# Designing a minibinder against a single-stranded DNA-binding protein

The target is the single-stranded DNA-binding protein of Nitrosomonas.

Target sequence: MLNKVHIIGYLGSNPDIRYSQGGTAIANLRIATSERWKKDGEKKEKTEWHTVVLFDKLAELAKQYLQKGSLVYIEGKLQTRSWDKDGEERFTTEIMAESMKMLPGNNGNKSKGGHSQQNDRPF

Starting binder: SHYHHFGMYETNSRRGFERFLRMLEDQIRELEEEGDPDDAGLIAALREIYASKRREYARFLAQ

A model of the two together, with the target as the first chain:
Amino acid sequence: MLNKVHIIGYLGSNPDIRYSQGGTAIANLRIATSERWKKDGEKKEKTEWHTVVLFDKLAELAKQYLQKGSLVYIEGKLQTRSWDKDGEERFTTEIMAESMKMLPGNNGNKSKGGHSQQNDRPF
Amino acid sequence: SHYHHFGMYETNSRRGFERFLRMLEDQIRELEEEGDPDDAGLIAALREIYASKRREYARFLAQ
Repeated sequence: MLNKVHIIGYLGSNPDIRYSQGGTAIANLRIATSERWKKDGEKKEKTEWHTVVLFDKLAELAKQYLQKGSLVYIEGKLQTRSWDKDGEERFTTEIMAESMKMLPGNNGNKSKGGHSQQNDRPF
Repeated sequence: SHYHHFGMYETNSRRGFERFLRMLEDQIRELEEEGDPDDAGLIAALREIYASKRREYARFLAQ
């Protein structure tokens, strides 16, 4: 059975970076995607949130280059894990990233917030 | 409503792959219609992804 997912979306927060005991970098991203459809001639929109986990060099790239508002393209796999809460089994589904591409975004290239003079030339 | 996750439908079906391709087409079209010159880089990146995945989809169908 094929387990592959493609996702394009915006980071809702800065990446959460940690390191394993073996020194492996691990980044967690919270990514927003939008779903659109029509019902009775009206456009509808719903935002979905996804947790994406990156390891090693992908995690280091996320640490170095991504921030809240960054637009990314990710290919990966769904992974569902369970845990126990007060005797009840609960499930969490995450995307385990296998590749990532940073996409040019309006927010990433225009105003940077409070750190730099506005310059509208992307490089 | 049948389409809740833009990138989540690639796990085991042609339908998921086709929805991803359609999402890319729609995003490119919307950006081109807005006409913001600052979006040229994003449009180019999405077109490259689309072309690559279109080719991958054709190979998938040939099996």

All structures and binding outcomes here come from computation, and none has been measured.

## The binder's strand and helices

When Glu10Val + Glu30Asn is introduced into the starting binder, predicted binding improves. Position 10, on the binder's strand, rests against target Val5 before and after, while position 30, in the first helix, has no lasting partner in either form. Elsewhere, binder His5 now meets target Arg36, binder Phe6 meets target Leu71, and binder Glu48 forms a salt bridge with target Lys101. Valine favors strands and suits a nonpolar neighbor, a plausible reason for the gain, but the two mutations cannot be separated. This candidate becomes the template, the best design so far, on which further mutations are made.

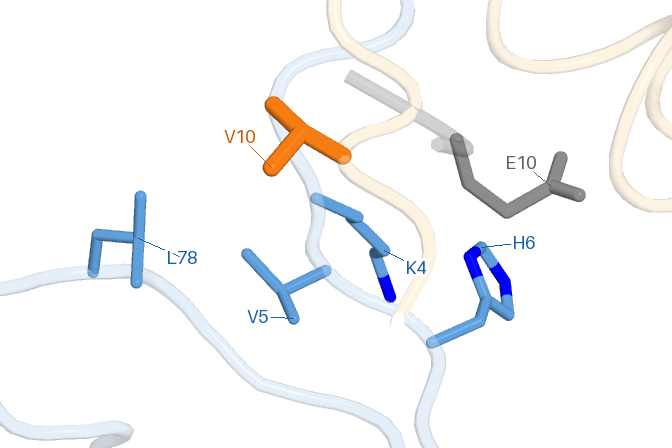
Glu10Val, with the old side chain in gray, the new one in orange, and target Lys4, Val5, His6 and Leu78 in blue. Only one of the repeated predictions is pictured each time, with dashes for its possible hydrogen bonds; the text follows the consensus of the predictions, so the two can differ.

With Asp38Glu, binding is expected to stay level with the template. Asp38, in the binder's second helix, only grazes target Lys110. The longer glutamate keeps the charge but finds no regular partner, while binder His4 gains a backbone hydrogen bond to target Tyr10. The Lys110 contact seems to matter little, and the template keeps aspartate.

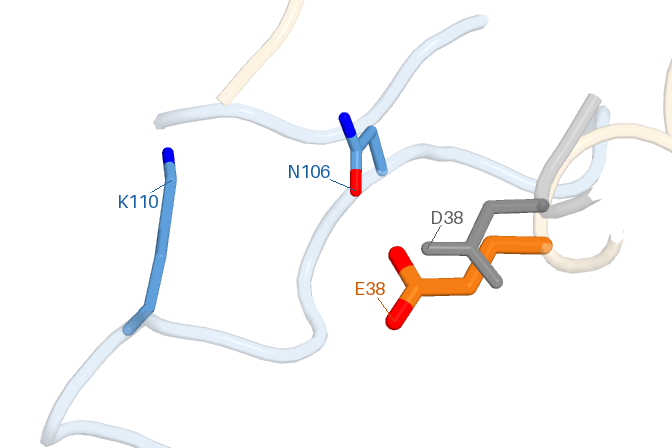
Asp38Glu, shown with target Asn106 and Lys110.

The next candidate is Phe6Tyr + Phe20Tyr; modelled binding drops sharply. In the template, binder Phe6 lies against target Ile8 and Leu71, and binder Phe20 against target His6 and Tyr73. The candidate cannot be placed reliably on the target, so its contacts are unknown. Each mutation adds a hydroxyl group, which is costly to bury without a hydrogen-bond partner. That may be the trouble at either site, and both phenylalanines stay.

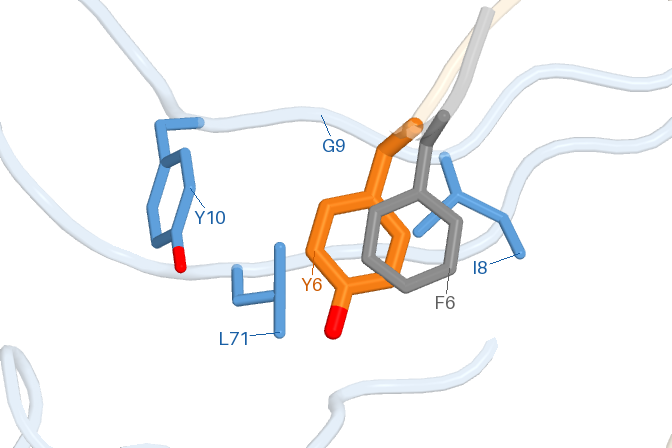
The Phe6Tyr site, with target Ile8, Gly9, Tyr10 and Leu71.

When Leu42Ile is introduced, predicted binding declines. Leu42, in the binder's second helix, spans target Leu71 and Leu103. Isoleucine holds Leu71 but loses Leu103, and a new contact between binder Tyr3 and target Arg36 does not make up the difference. Both side chains are hydrophobic, so shape is the likely issue: isoleucine branches closer to the backbone and fills the space differently. Leucine is retained.

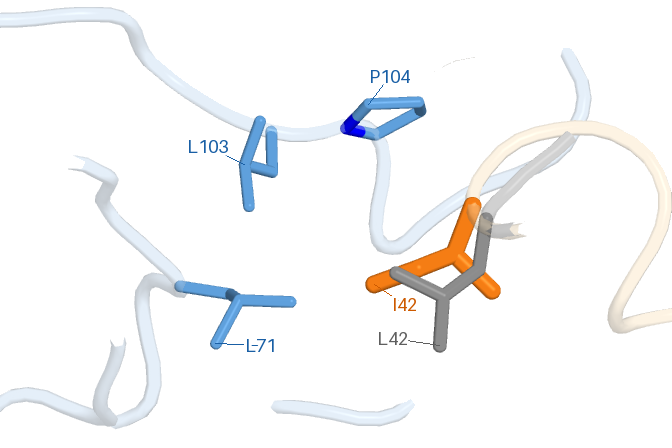
Leu42Ile, shown with target Leu71, Leu103 and Pro104.

With Lys53Ile, binding is expected to increase greatly over the template. Lys53, further along the binder's second helix, leans on target His6 and forms a salt bridge with target Glu75. Isoleucine only brushes target His6, Tyr73 and Glu75, and binder Glu56 now sits near the like charge of Glu75. These contacts do not explain the gain. One possibility is that stripping water from the lysine costs more than its salt bridge returns. This candidate becomes the template.

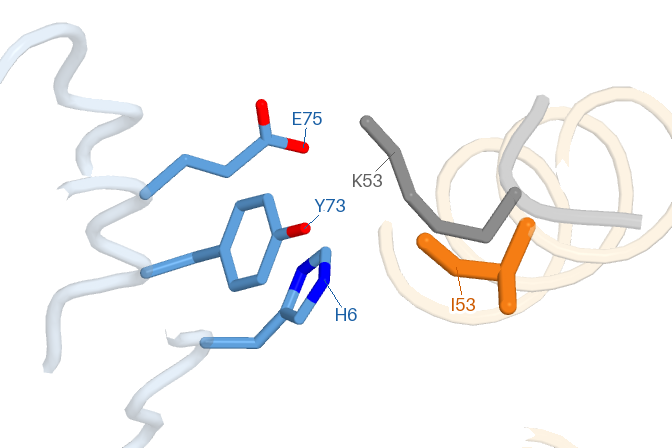
Lys53Ile, shown with target His6, Tyr73 and Glu75.

## Around the binder's N-terminal loop

Phe6Leu comes next; modelled binding drops. In the binder's N-terminal loop, the phenylalanine ring reaches both Ile8 and Leu71 of the target, whereas leucine keeps only Ile8. New main-chain hydrogen bonds link binder Leu6 to target Ser34 and binder His4 to target Arg36, without rescuing the candidate. The smaller side chain probably covers this hydrophobic patch less well, and the template keeps Phe6.

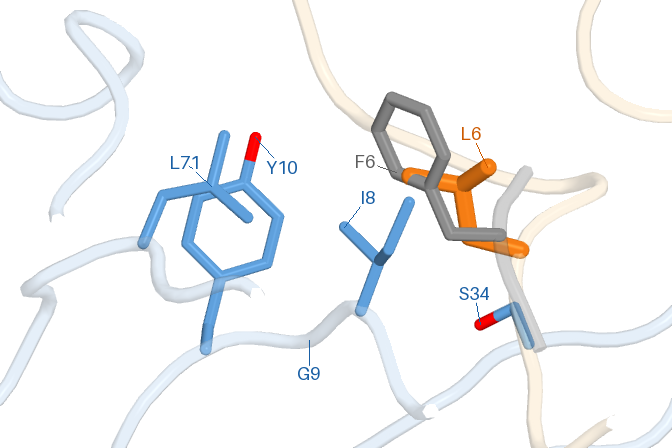
Phe6Leu, shown with target Ile8, Tyr10, Ser34 and Leu71.

When His4Asp + Ile53Leu is introduced, predicted binding declines steeply. Binder His4 has no persistent contact in the template, and aspartate makes only glancing contact with target Arg36. At binder position 53, leucine trades isoleucine's light contacts for firmer packing against target His6. Binder Thr11 also gains a hydrogen bond to the backbone of target Lys4, and binder Phe20 reaches target Ile8. Nothing here accounts for the loss or assigns it to one mutation, and neither is kept.

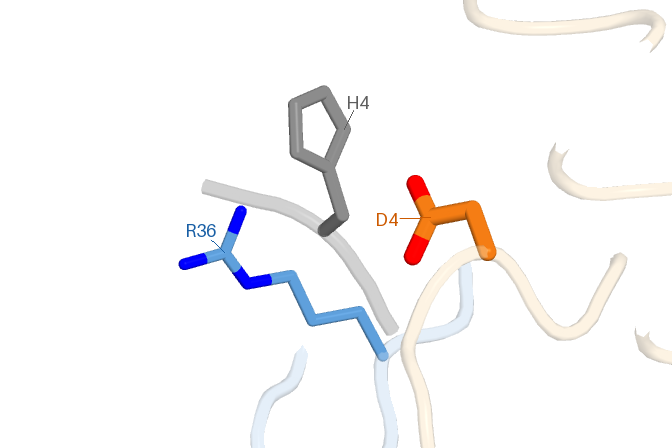
His4Asp and target Arg36, with the old binder laid onto the new pose.

With Val10His, binding is expected to match the template. In this template, binder Val10 sits only lightly against target Lys4 and Val5. Histidine settles against target Val5 and Leu78, but binder Met8 loses its own contact with Val5. The gain and loss may cancel, suggesting some freedom at this strand position. Valine remains.

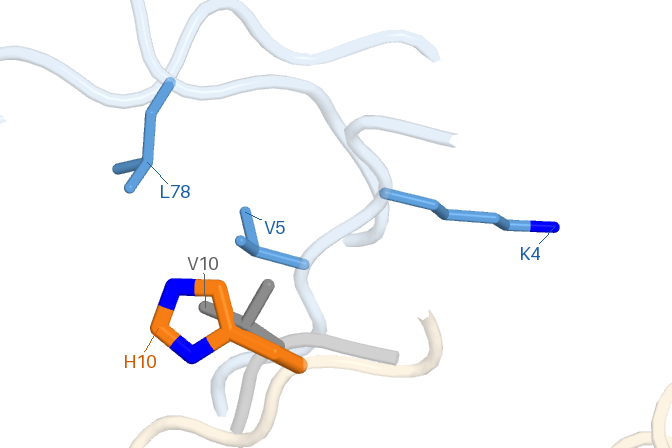
Val10His, shown with target Lys4, Val5 and Leu78.

Next is His4Trp + His5Leu; modelled binding falls a long way. Tryptophan gives the previously unengaged binder position 4 a contact with target Tyr10. Binder His5 lies against target Arg36, whereas leucine merely skims target Ser34, Glu35 and Arg36. A purely nonpolar side chain may be a poor match for that polar stretch, though the bulky tryptophan could equally be responsible. Both histidines stay.

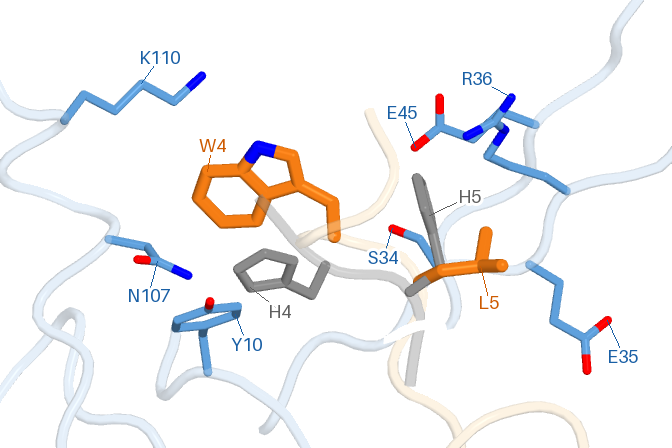
His4Trp + His5Leu, with target residues including Tyr10, Ser34, Glu35, Arg36 and Glu45.

When His5Tyr is introduced, predicted binding holds steady. The side chain's contact moves from target Arg36 to target Ser34 and Glu35. Tyrosine, like histidine, combines a flat ring with a polar group, which may let it serve equally well on this surface. With nothing gained, the template is unchanged.

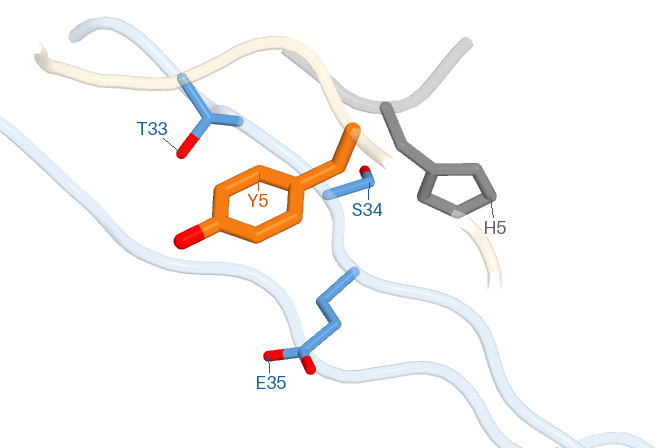
His5Tyr and target Thr33, Ser34 and Glu35, with the old binder superimposed on the new pose.

## The first helix and the start of the second

With Met23Pro + Leu42Arg, binding is expected to decrease greatly. In the template, binder Met23 grazes target Ile8, and binder Leu42 covers target Leu71 and Leu103. No dependable arrangement emerges for the candidate, so any explanation rests on general chemistry. Proline lacks the backbone NH that the first helix needs, and arginine brings a charge to a hydrophobic patch. Either could be enough, and both are discarded.

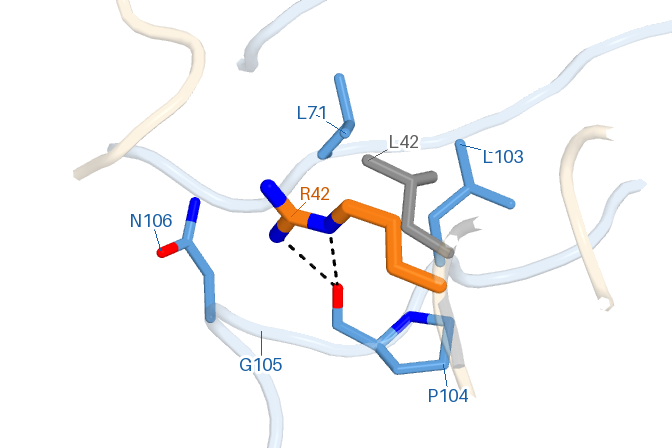
The Leu42Arg site, with target Leu71, Leu103, Pro104, Gly105 and Asn106.

Gly41Glu follows; modelled binding holds steady. Gly41, early in the binder's second helix, scarcely reaches target Pro104, while glutamate lies against it. Glutamate is also a better helix former than glycine, yet neither feature yields a net benefit. The contact appears peripheral, and the template keeps glycine.

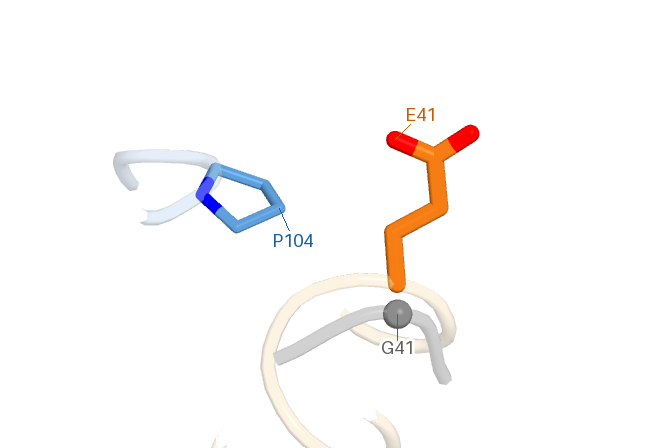
Gly41Glu, shown with target Pro104.

When Asn30Glu + Leu31Ile is introduced, predicted binding improves. Binder Asn30 has no regular partner, but the restored glutamate forms a salt bridge with target Arg36. Binder position 31 makes no lasting contact before or after. In the loop, binder His4 gains a backbone hydrogen bond to target Tyr10, and binder His5 meets target Glu45.

The salt bridge is a tempting explanation, but the same glutamate makes no such bridge in the starting binder. Ile31 or the earlier mutations may help to position it, so the credit belongs to the pair. This candidate becomes the template.

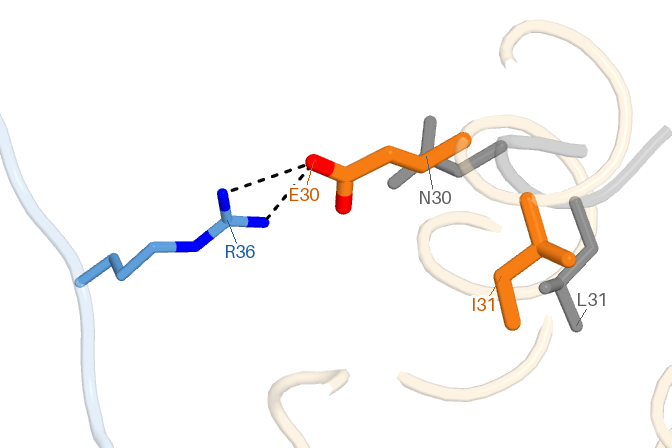
Asn30Glu + Leu31Ile, shown with target Arg36.

With Leu24Asp + Gly41Asp, binding is expected to fall far below the template. Binder position 24 loses its faint contact with target Ile8, binder Asp41 presses more closely on target Pro104 than glycine does, and the whole binder shifts. Its His5 exchanges packing for a hydrogen bond with target Glu45, and its Phe6 gains contact with target Tyr10 and a backbone bond to target Ser34. Meanwhile, binder Met8 leaves target Ile95 and binder Phe20 leaves target Tyr73. Since glutamate is tolerated at 41, a charge replacing Leu24 is the stronger suspect, although aspartate is a poor helix former at either site. Neither mutation is kept.

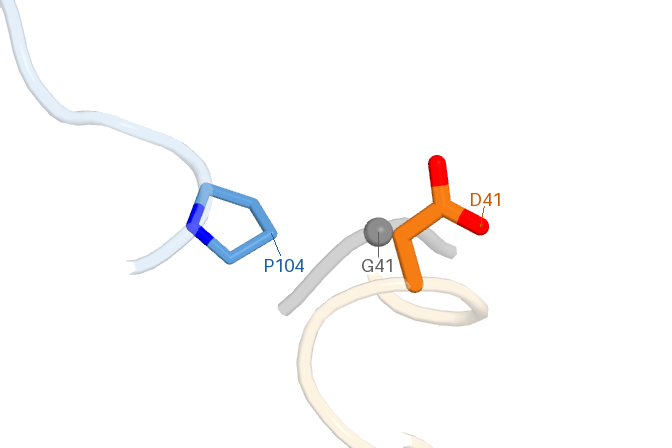
Gly41Asp, shown with target Pro104.

## The paired strands and the second helix

The next candidate is Gly7Ser + Gly41Phe; modelled binding drops heavily. Serine preserves the main-chain hydrogen bond from binder position 7 to target Ile8, and binder Phe41, like glycine, only brushes target Pro104. The changes lie elsewhere. Binder Phe6 gains a backbone bond to target Ser34, and binder Val10 and Phe20 settle against target Val5 and Ile8, respectively. However, binder Met8 loses target Ile95, and binder Leu42 loses both target Leu71 and Leu103. Dislodging Leu42 may explain the drop, though neither mutation is tested alone. The template stands.

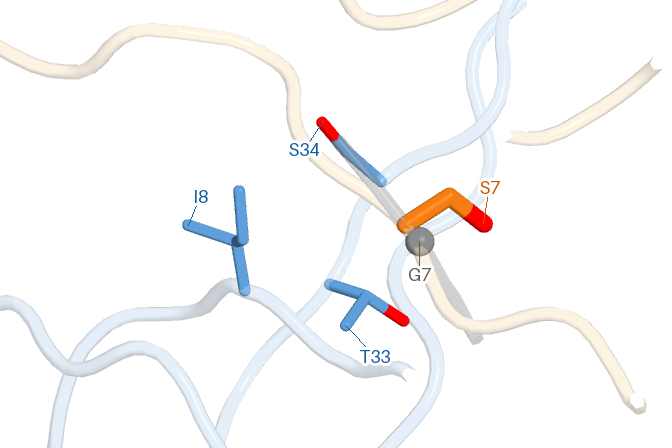
Gly7Ser, shown with target Ile8, Thr33 and Ser34.

When Gly7Phe is introduced, predicted binding stays about the same. The main-chain bond to target Ile8 again survives. Binder Phe6 adds contact with target Tyr10 and a backbone bond to target Ser34, binder Phe20 exchanges target Tyr73 for Ile8, and binder Met8 loses target Ile95. Position 7 can apparently take a large side chain, so serine's size alone is unlikely to explain the previous result. Glycine stays in the template.

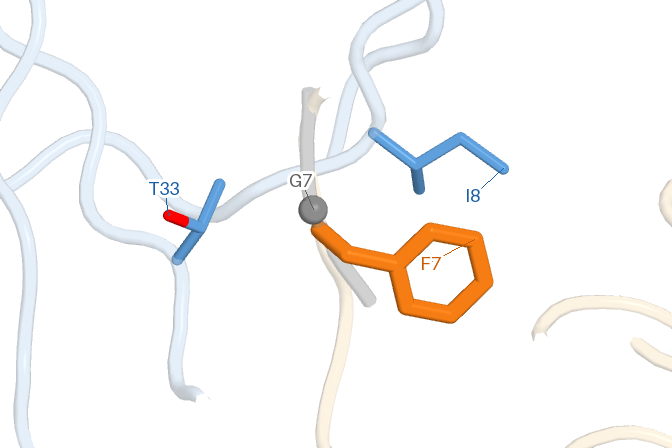
Gly7Phe, shown with target Ile8 and Thr33.

With Thr11Val + Leu42Gln, binding is expected to decrease sharply. Binder Thr11, just past the strand, shares a main-chain hydrogen bond with target Lys4, and both touches and hydrogen-bonds to target His6. Valine, similar in shape but without the hydroxyl, keeps only the packing against His6. Binder Gln42 gives up target Leu71 and Leu103 for a hydrogen bond to the backbone of target Pro104, while binder Phe6 gains a backbone bond to target Ser34. Lost hydrogen bonds at one site and lost hydrophobic cover at the other could both contribute. The pair is set aside.

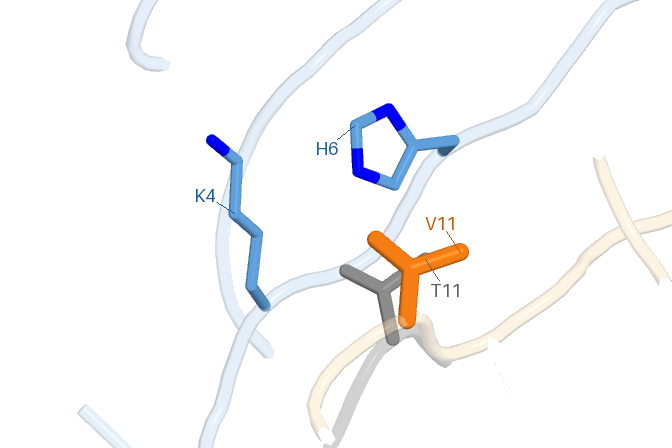
Thr11Val, shown with target Lys4 and His6.

Asn12Val + Ile49Phe comes next; modelled binding drops steeply. In the template, binder Asn12 lightly meets target Leu2, and binder Ile49, in the second helix, rests against target Tyr73 and Lys101. The candidate's placement is too uncertain to read contacts from. A rigid ring may crowd the site at 49, or valine may disfavor a loop conformation that asparagine allows. Neither mutation is carried forward.

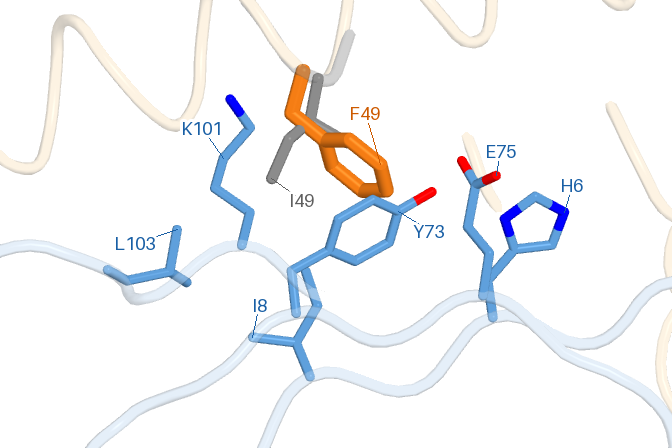
Ile49Phe laid onto the earlier design's pose, with target His6, Ile8, Tyr73, Glu75, Lys101 and Leu103.

## The interface as a whole

The best design is the template formed by Asn30Glu + Leu31Ile. Because position 30 returns to glutamate, it differs from the starting binder by Glu10Val + Leu31Ile + Lys53Ile. It is predicted to bind far better than the start, and its interface is modelled with confidence.

Final binder: SHYHHFGMYVTNSRRGFERFLRMLEDQIREIEEEGDPDDAGLIAALREIYASIRREYARFLAQ

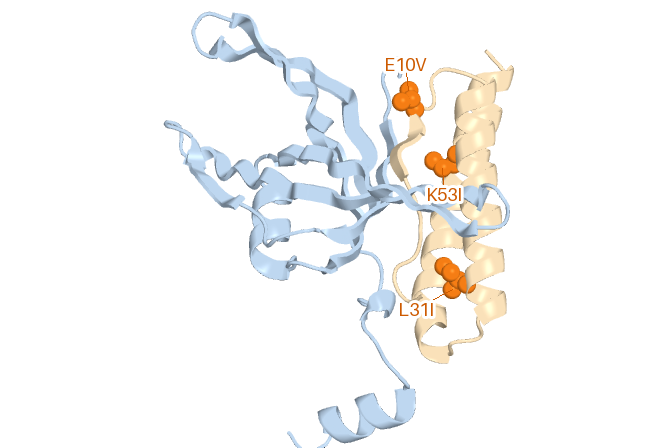
The final complex, with the target in pale blue, the binder in pale orange, and side chains that differ from the start as orange spheres.

The predictions favor a binder that pairs a strand with the target's N-terminal strand. Binder Gly7, Tyr9 and Thr11 make main-chain hydrogen bonds to target Ile8, His6 and Lys4, respectively. Thr11 also hydrogen-bonds to target His6, suggesting a small polar side chain there, while binder Met8 lays a flexible nonpolar chain across target Val5, Ile7, His50 and Ile95.

Beside the strand, they favor closely fitting hydrophobic side chains. The clearest cases are binder Phe6, over target Ile8 and Leu71, and binder Leu42, over target Leu71 and Leu103, where even conservative replacements weaken predicted binding. Binder Phe20 and Ile49 both meet target Tyr73 and seem worth keeping, though they are mutated only in pairs. At binder position 53, isoleucine is strongly favored over lysine despite the lost salt bridge.

Polar residues complete the interface. Binder Glu30 and Glu56 pair with target Arg36 and Lys4, respectively, and binder position 5 accepts a polar ring, histidine or tyrosine. Binder positions 7, 10, 38 and 41 each tolerate a substitution without benefit.

The predictions argue against shrinking Phe6 or reshaping Leu42. Less directly, since the evidence comes from paired mutations, they discourage polar residues at 42, added hydroxyls at 6 and 20, extra bulk at 49, and proline or aspartate in place of the first helix's hydrophobic residues.